Client: The target is a barstar family protein from Vibrio, and the site is a mostly helical surface. The binder is a nanobody.

Target sequence: MRIDLIMIENENQLHELMANCFGFPDFYGKNWDAFWDCLCDPGLRNSDLPQVIEFVGSSHLKSTLPESFESLKGCFDGLSREFPNIGTRVDWN

Starting nanobody: QLQLVESGGGLVQAGGSMRLSCAASRNIRGWTMGWHRQAPGKQRELVANILHGITFYADSVKGRFTISRDNTKNTVYLQMNSLKVEDTAVYYCAAHYTLRGEEYWGQGTQVTVSS

The predicted pose of the binder on its target:
């Protein structure tokens, strides 16, 4: 799955993109606690996590929304560390 | 602050079963709850993690151990079946909150498996 971050200007847009890419429910709360819950609960996602996620435009996001970038990256880093069996690889390009 | 208290450890015969409990001092929803163990002369190793509908098990315990939780009691369990002498270790409960980088540990409970 390739996810382009270059057009993201605020955190609300980032959460909308995440919900669309990962199939989060209509009641998705658009905050990082909700993101982590949806990421870690297959029952809350309408789709499986792909084997590979490529984020494109990561330096743009890191520069414009540094705290959002840290939260997003921290969630995927935590998933890999705490549940290595899930096997999703994340590339930050 | 989160306090974790393990119980249920002790002596068990090889091939036997034992259930460990970890009581948390407050709500553990959204926390990755887990069990780690440290055998004499070895480094502490992750045994199992649980968060919501996902789990992880170390290969050495897969199929024999089951992690579960009861959020109404703020308690995490490790059901250990088909125990082997190599399962002898101090077992630690751990709680981790990924978004805040918070981590808490229990004091541990000894599990001894005799042949």
């Amino acid at each position: 799955m390739r996810i382009d971050l270059i057009m993201i200007e605020n955190e609300n847009q980032l959460h909308e993109l995440m919900a669309n890419c990962f199939g989060f429910p209509d009641f998705y709360g658009k905050n990082w606690d909700a993101f982590w819950d949806c990421l870690c609960d297959p029952g809350l996602r309408n789709s499986d996590l792909p084997q590979v996620i490529e984020f494109v435009g990561s330096s743009h996001l890191k520069s414009t929304l540094p705290e959002s970038f840290e939260s997003l990256k921290g969630c995927f880093d935590g998933l890999s560390r705490e549940f290595p069996n899930i096997g999703t690889r994340v590339d930050w390009n | 602050q989160l306090q974790l208290v393990e119980s249920g450890g002790g002596l068990v015969q090889a091939g036997g079963s034992m259930r460990l409990s970890c009581a948390a001092s407050r709500n553990i929803r959204g926390w990755t709850m887990g069990w780690h163990r440290q055998a004499p002369g070895k480094q502490r190793e992750l045994v199992a993690n649980i968060l919501h509908g996902i789990t992880f098990y170390a290969d050495s315990v897969k199929g024999r151990f089951t992690i579960s939780r009861d959020n109404t009691k703020n308690t995490v369990y490790l059901q250990m079946n088909s125990l082997k002498v190599e399962d002898t270790a101090v077992y630690y409960c751990a709680a981790h909150y990924t978004l805040r980088g918070e981590e808490y540990w229990g004091q541990g409970t000894q599990v001894t498996v005799s042949s």

How do they meet?

Consultant: All the structures and binding effects we discuss are computed, not measured. Numbering is sequential along each chain and follows no antibody scheme. The target offers nonpolar residues, including Trp32, Trp36, Cys40 and Phe83, alongside acidic Asp33, Asp37 and Glu82. Of the nanobody's binding loops, CDR1 reaches target Asp37 and Glu82, CDR2 covers the area around Cys40 and Phe83, and CDR3 lies across Trp32, Asp33 and Trp36. Each round is compared with the current lead, initially the starting design.

Client: What does Leu51Phe in CDR2 do, together with Tyr97Gln in CDR3?

Consultant: The pair scores below the current lead. Phe51 keeps leucine's contacts with target Trp36, Cys40 and Phe83 and adds Asp37. However, Gln97 loses tyrosine's hydrogen bond to target Asp33, and binder His96 loses its bond to Glu82. Those losses may outweigh the added contact, though neither mutation can be blamed alone.

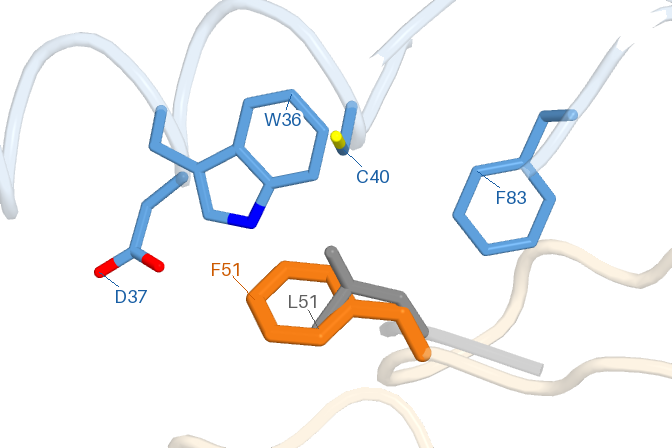
Leu51Phe with target Trp36, Asp37, Cys40 and Phe83, showing the old side chain in gray, the new in orange and target residues in blue. Throughout, dashed lines are the polar contacts of just the one model drawn; only those that persist from model to model count as bonds in the text.

Client: And Arg29Asn in CDR1 with Ile54Trp in CDR2?

Consultant: That scores far below the lead. Arg29 forms a salt bridge with target Asp37, and Ile54 nestles among target Cys40, Pro42, Phe83 and Ile86. The variant cannot be placed reliably on the target, so its contacts are unknown. Lost charge pairing and crowding by the bulky tryptophan are both plausible causes.

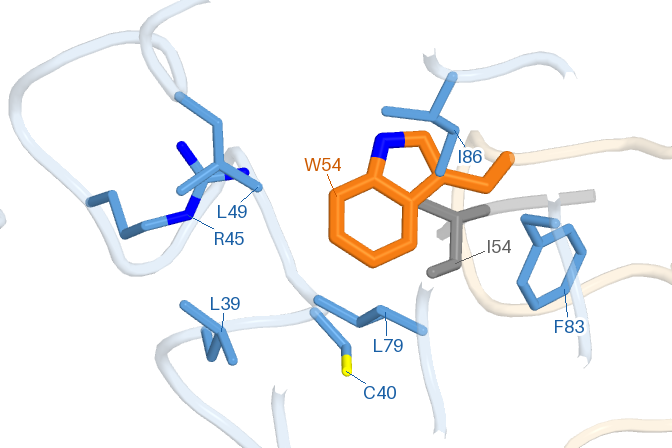
Ile54Trp with target residues including Cys40, Leu79, Phe83 and Ile86.

Client: What about Phe56Asn, in CDR2?

Consultant: It scores below the lead. The phenyl ring rests against target Phe83, Pro84 and Asn85, whereas small, polar asparagine reaches only Phe83. Binder Asn49 also loses its hydrogen bond to the target's Glu82 backbone. Gains elsewhere, including a salt bridge from binder Arg29 to target Asp41, apparently do not compensate.

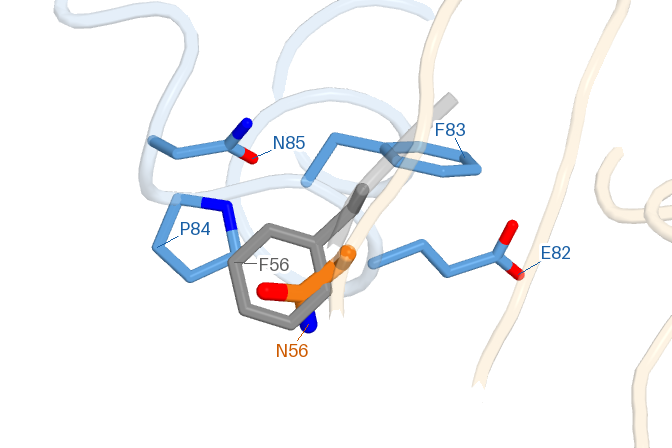
Phe56Asn beside target Glu82, Phe83, Pro84 and Asn85.

Client: How does Phe56Met fare?

Consultant: This round also comes in below the lead. Methionine holds on to target Phe83 and Asn85 but gives up Pro84. It is nonpolar, so hydrophobicity alone seems insufficient: a flexible chain may cover this surface less well than a flat ring.

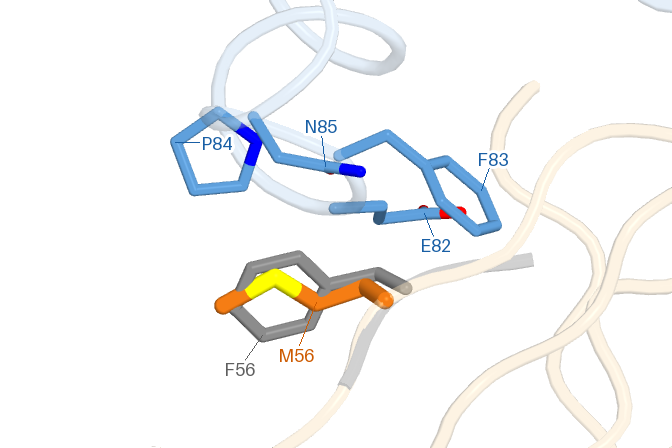
Phe56Met beside target Glu82, Phe83, Pro84 and Asn85.

Client: What happens with Ile50Phe, in the same loop?

Consultant: It scores about level with the lead and is not kept. Either side chain only grazes target Phe83, which may be why the extra bulk matters little. Binder His96 loses its bond to target Glu82, and binder Leu99 its contact with Cys75, without evident cost.

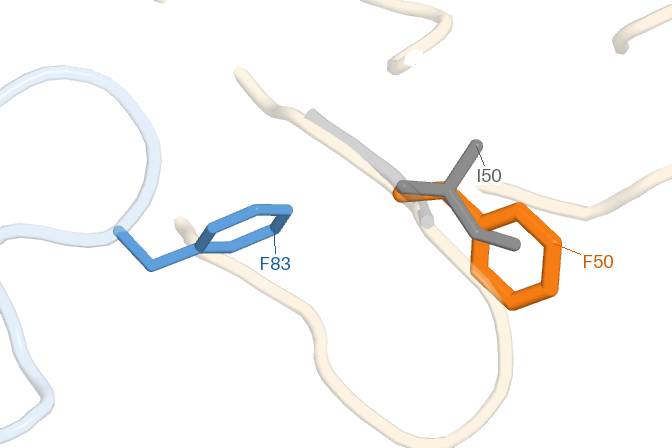
Ile50Phe near target Phe83.

Client: And His52Phe, also in CDR2?

Consultant: Again the result is roughly even, and the lead stands. Histidine touches target Asp37 and Asp41 and hydrogen-bonds to Asp37. Phenylalanine cannot make that bond, but it touches both residues and adds Cys40, so the trade may simply balance out.

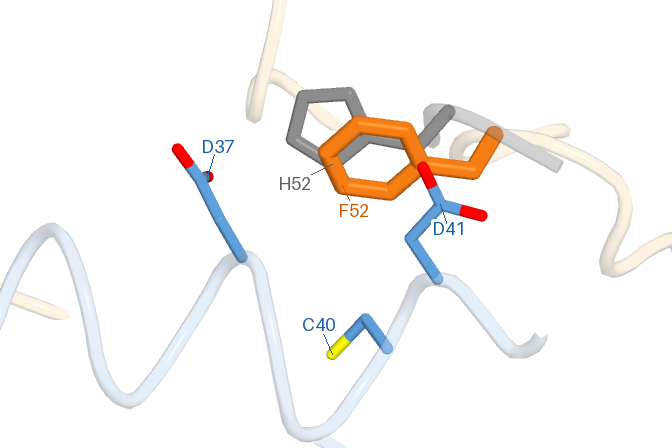
His52Phe with target Asp37, Cys40 and Asp41.

Client: Where does Phe56Glu land?

Consultant: Below the current lead. Glutamate retains the ring's contacts with target Phe83, Pro84 and Asn85 and even adds a hydrogen bond to Asn85. Among other shifts, binder Asn49 loses its bond to the target's Glu82 backbone. Placing a charge against largely nonpolar surface probably costs more than the new bond returns.

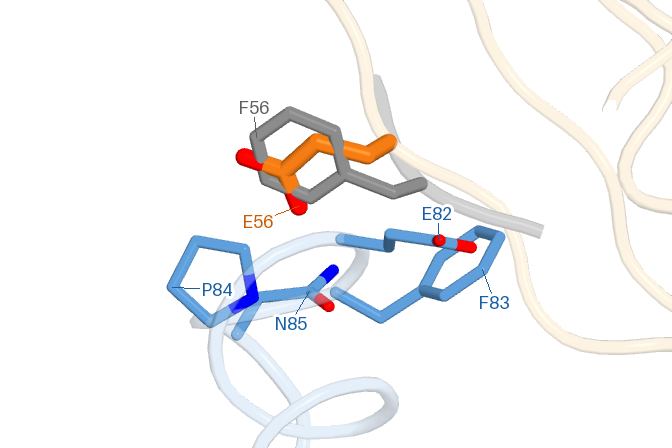
Phe56Glu beside target Glu82, Phe83, Pro84 and Asn85.

Client: What about Phe56Gln?

Consultant: Glutamine scores below the lead too. Like asparagine, it keeps target Phe83 but loses Pro84 and Asn85, and the bond from binder Asn49 disappears again. A longer amide appears to be no substitute for the ring.

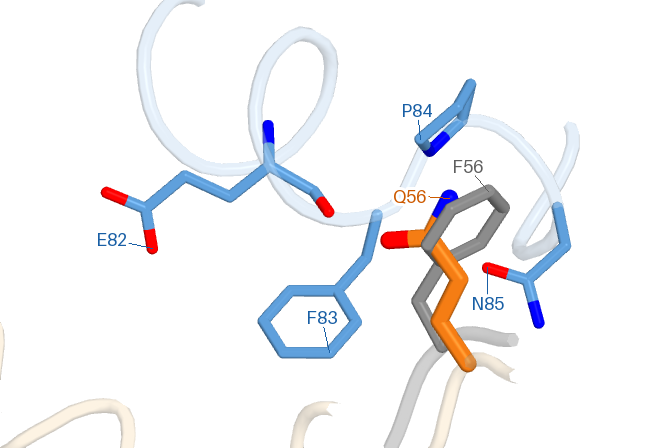
Phe56Gln beside target Glu82, Phe83, Pro84 and Asn85.

Client: How about Gly30Lys, in CDR1?

Consultant: It scores above the lead and takes its place. Glycine, with no side chain, hardly reaches target Trp36 and Asp37, while lysine forms a salt bridge with Asp37. A positive charge facing this acidic stretch is the likely benefit, even though binder His96 loses its bond to target Glu82.

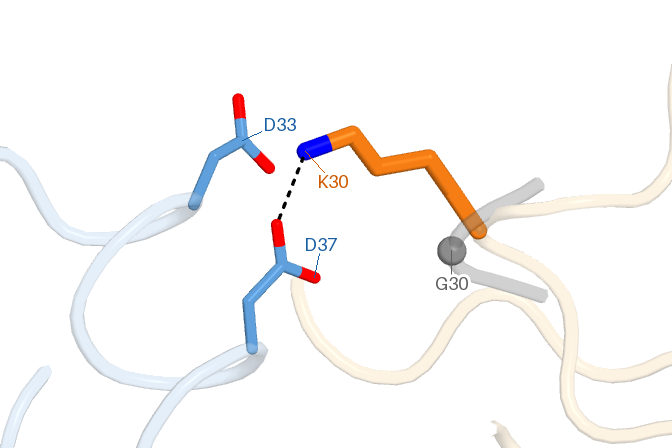
Gly30Lys with target Asp33 and Asp37.

Client: With Lys30 in place, what do Phe56Gly and the CDR3 mutation Thr98Gly do?

Consultant: Together they score far below the current lead. Gly56 only skims the target's Phe83 to Asn85 stretch, which the ring covers. Gly98 loses threonine's hydrogen bond to target Glu82 and most of its contact with Trp36. The Lys30 salt bridge and binder Thr32's hold on target Glu82 go too. Two glycines probably leave gaps and loosen the loops, but their shares cannot be separated.

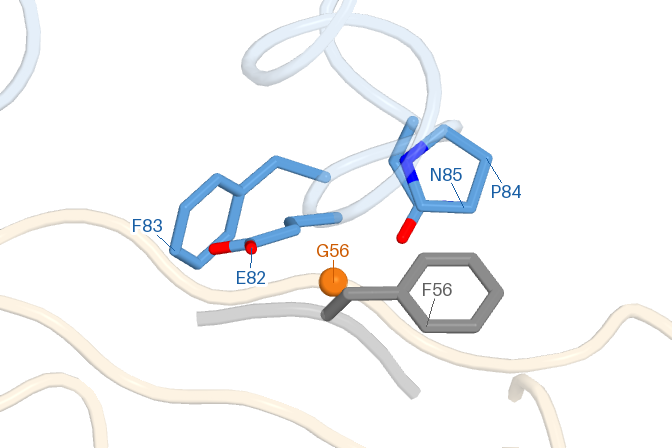
Phe56Gly beside target Glu82, Phe83, Pro84 and Asn85.

Client: And Phe56Leu alone?

Consultant: That variant scores below the lead. Leucine touches target Phe83, Pro84 and Asn85 just as phenylalanine does. Elsewhere, binder His96 regains its bond to target Glu82, while binder Leu99 loses target Trp32. These mixed changes offer no clear explanation, though a branched chain may fit less closely than a ring.

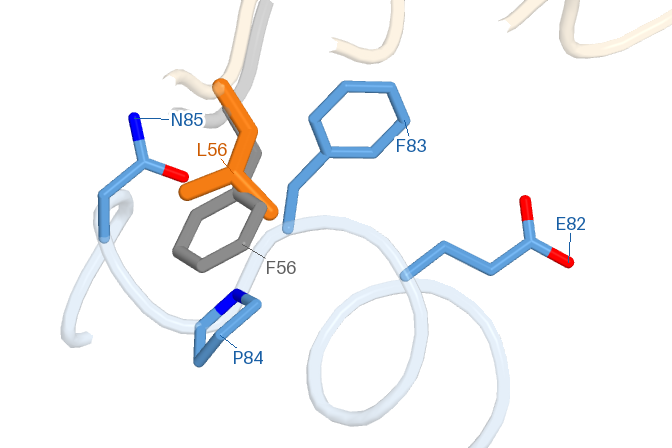
Phe56Leu beside target Glu82, Phe83, Pro84 and Asn85.

Client: What comes of Phe56Trp?

Consultant: It falls far below the lead. Tryptophan keeps the same target partners, and binder Arg100 gains a salt bridge to target Asp33, so the contacts do not account for the drop. Perhaps the double ring is too large to sit comfortably here.

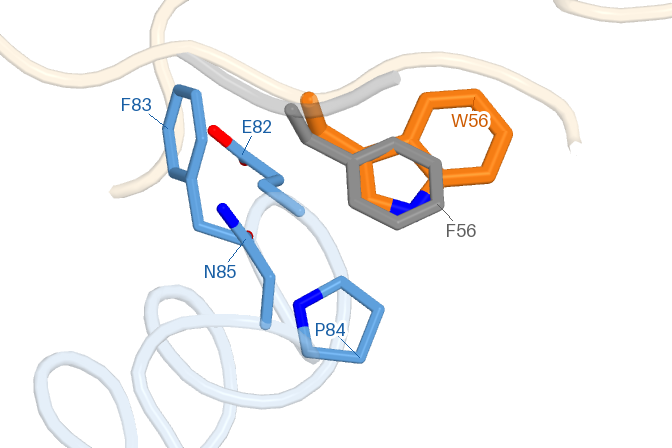
Phe56Trp beside target Glu82, Phe83, Pro84 and Asn85.

Client: How does Leu99Lys, in CDR3, do?

Consultant: This mutation scores far below the lead. Leucine lies against target Trp32, Asp33, Trp36 and Cys75, of which lysine keeps only Trp32. Binder Lys30 also loses its salt bridge. Despite the nearby acid, this patch seems to want a nonpolar occupant.

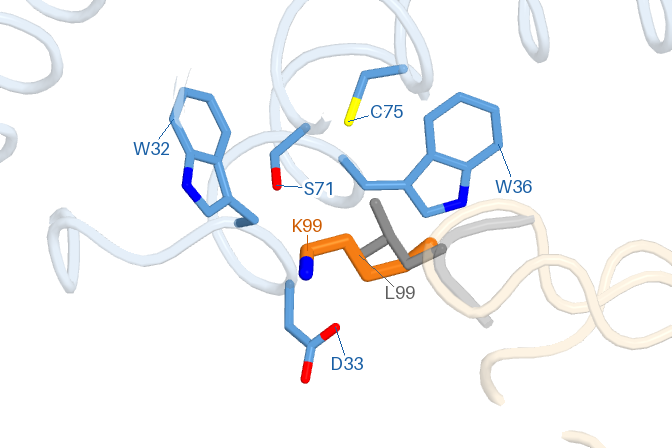
Leu99Lys with target Trp32, Asp33, Trp36, Ser71 and Cys75.

Client: What about Phe56Tyr with Thr98Pro?

Consultant: The pair scores above the lead, and both mutations carry forward. Tyr56 preserves the ring's contacts with target Phe83, Pro84 and Asn85. Pro98 gives up threonine's hydrogen bond to target Glu82 but rests against that residue and Gly78, while keeping Trp36. Binder Tyr97 gains contact with target Trp36 and binder Arg100 a salt bridge to Asp33, although Lys30 loses its bridge to target Asp37. Proline may settle CDR3 against the helices, but the credit cannot be assigned to either mutation.

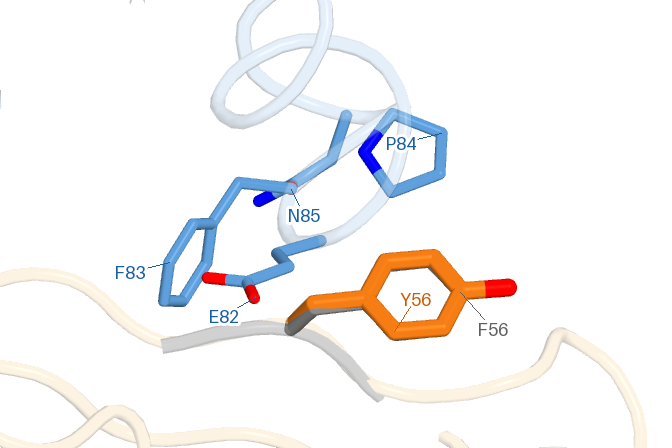
Phe56Tyr beside target Glu82, Phe83, Pro84 and Asn85.

Client: And Leu99Pro on that design?

Consultant: It scores above it and becomes the current lead. Proline keeps target Trp32, Trp36 and Cys75 while dropping leucine's contact with Asp33. With no contact gained, the benefit may come from stiffening the loop in a suitable shape, or from moving nonpolar bulk away from an acid.

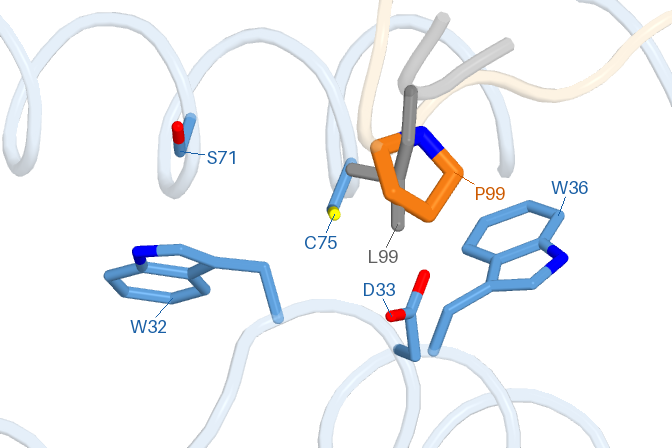
Leu99Pro with target Trp32, Asp33, Trp36, Ser71 and Cys75.

Client: What do Thr32Phe in CDR1 and Tyr97His in CDR3 give?

Consultant: A variant that scores far below the lead. Binder Thr32 hydrogen-bonds to target Glu82 and touches Phe83, while binder Tyr97 bonds to target Asp33 and touches Trp36. No dependable arrangement of the complex emerges after the mutations. Phenylalanine lacks threonine's hydroxyl and may crowd the interface, and histidine has less reach than tyrosine. Either or both could be responsible.

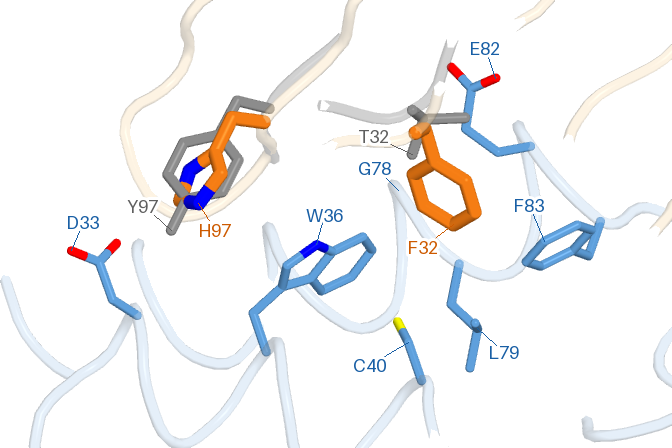
Thr32Phe and Tyr97His with target residues including Asp33, Trp36, Glu82 and Phe83.

Client: How does Tyr56Asn compare?

Consultant: It scores below the lead. Here asparagine retains tyrosine's target partners, Phe83, Pro84 and Asn85, so no lost contact explains it. The result echoes Phe56Asn and suggests that a broad ring covers those residues better.

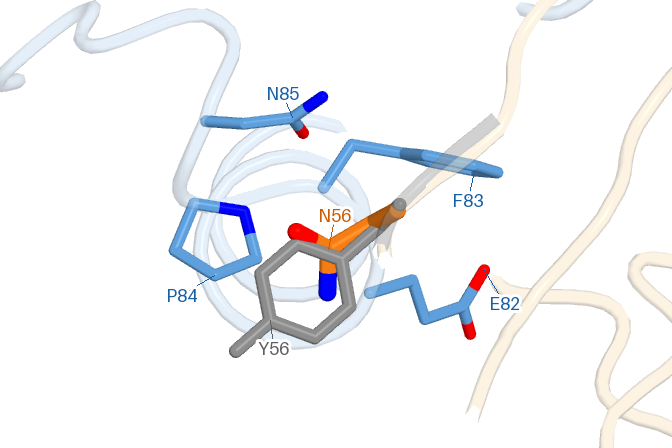
Tyr56Asn beside target Glu82, Phe83, Pro84 and Asn85.

Client: And Ile50Val in CDR2 with Arg100His in CDR3?

Consultant: This round scores about the same as the lead, so neither is adopted. Valine, like isoleucine, scarcely meets target Phe83. His100 replaces arginine's salt bridge to target Asp33 with a hydrogen bond, and binder Tyr97 adds contact with that aspartate. A polar partner may be enough there.

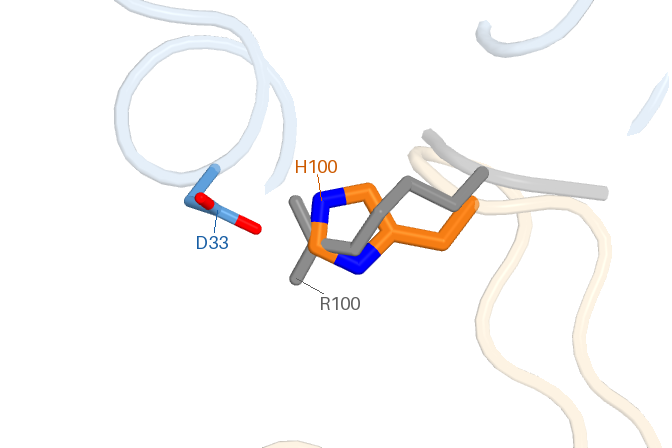
Arg100His with target Asp33.

Client: What about Pro99Met?

Consultant: Methionine scores far below the lead. It touches target Trp32, Trp36 and Cys75 as proline does, but neighboring binder Tyr97 loses its contact with Trp36. That suggests proline supports the loop's shape in a way that a long, flexible side chain does not, even a nonpolar one.

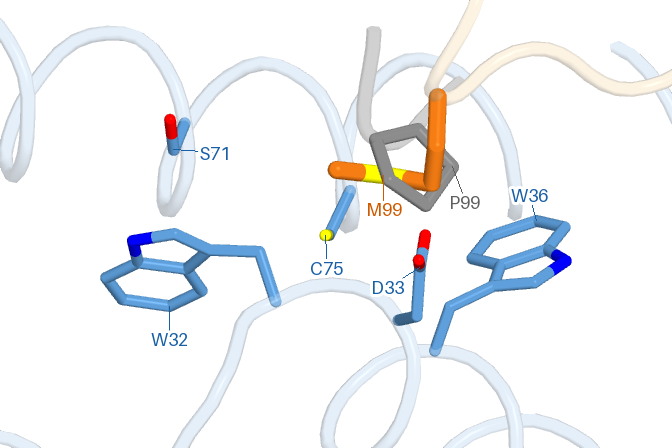
Pro99Met with target Trp32, Asp33, Trp36, Ser71 and Cys75.

Client: Which design ranks highest overall?

Consultant: The one carrying Gly30Lys, Phe56Tyr, Thr98Pro and Leu99Pro. It scores far above the start, and its interface is predicted with confidence.

Its sequence: QLQLVESGGGLVQAGGSMRLSCAASRNIRKWTMGWHRQAPGKQRELVANILHGITYYADSVKGRFTISRDNTKNTVYLQMNSLKVEDTAVYYCAAHYPPRGEEYWGQGTQVTVSS

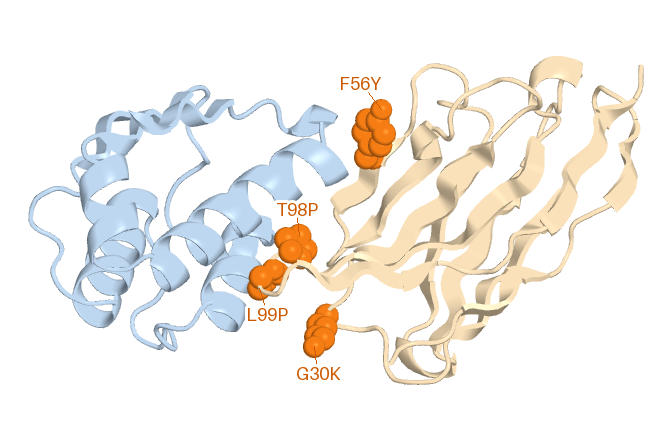
The whole final complex, with the target in pale blue, the binder in pale orange and side chains that differ from the start as orange spheres.

Client: So what does this target want from a binder?

Consultant: The predictions favor close nonpolar packing, with polar partners for the target's acids. In CDR2, Leu51 and Ile54 cover the surface around target Cys40 and Phe83, while position 56 does best with a single aromatic ring, phenylalanine or tyrosine, against target Phe83, Pro84 and Asn85. In CDR3, compact, rigid proline is favored at 99, against target Trp32, Trp36 and Cys75. Pro98 sits well beside it, though its gain is seen only together with Tyr56.

Around that core, binder Thr32 and Asn49 hydrogen-bond to target Glu82, the backbone of binder Thr55 bonds to target Asn85, and binder Tyr97 and Arg100 engage target Asp33. Lysine is favored over glycine at binder position 30, although its salt bridge is absent from the final model. Binder positions 50, 52 and 100 tolerate the replacements tried.

The predictions argue against nonaromatic residues or tryptophan at 56, and against lysine or methionine at 99. On the evidence of paired mutations only, they also counsel caution about adding bulk at 32, 51 or 54, replacing Arg29 or Tyr97, or putting glycine at 98.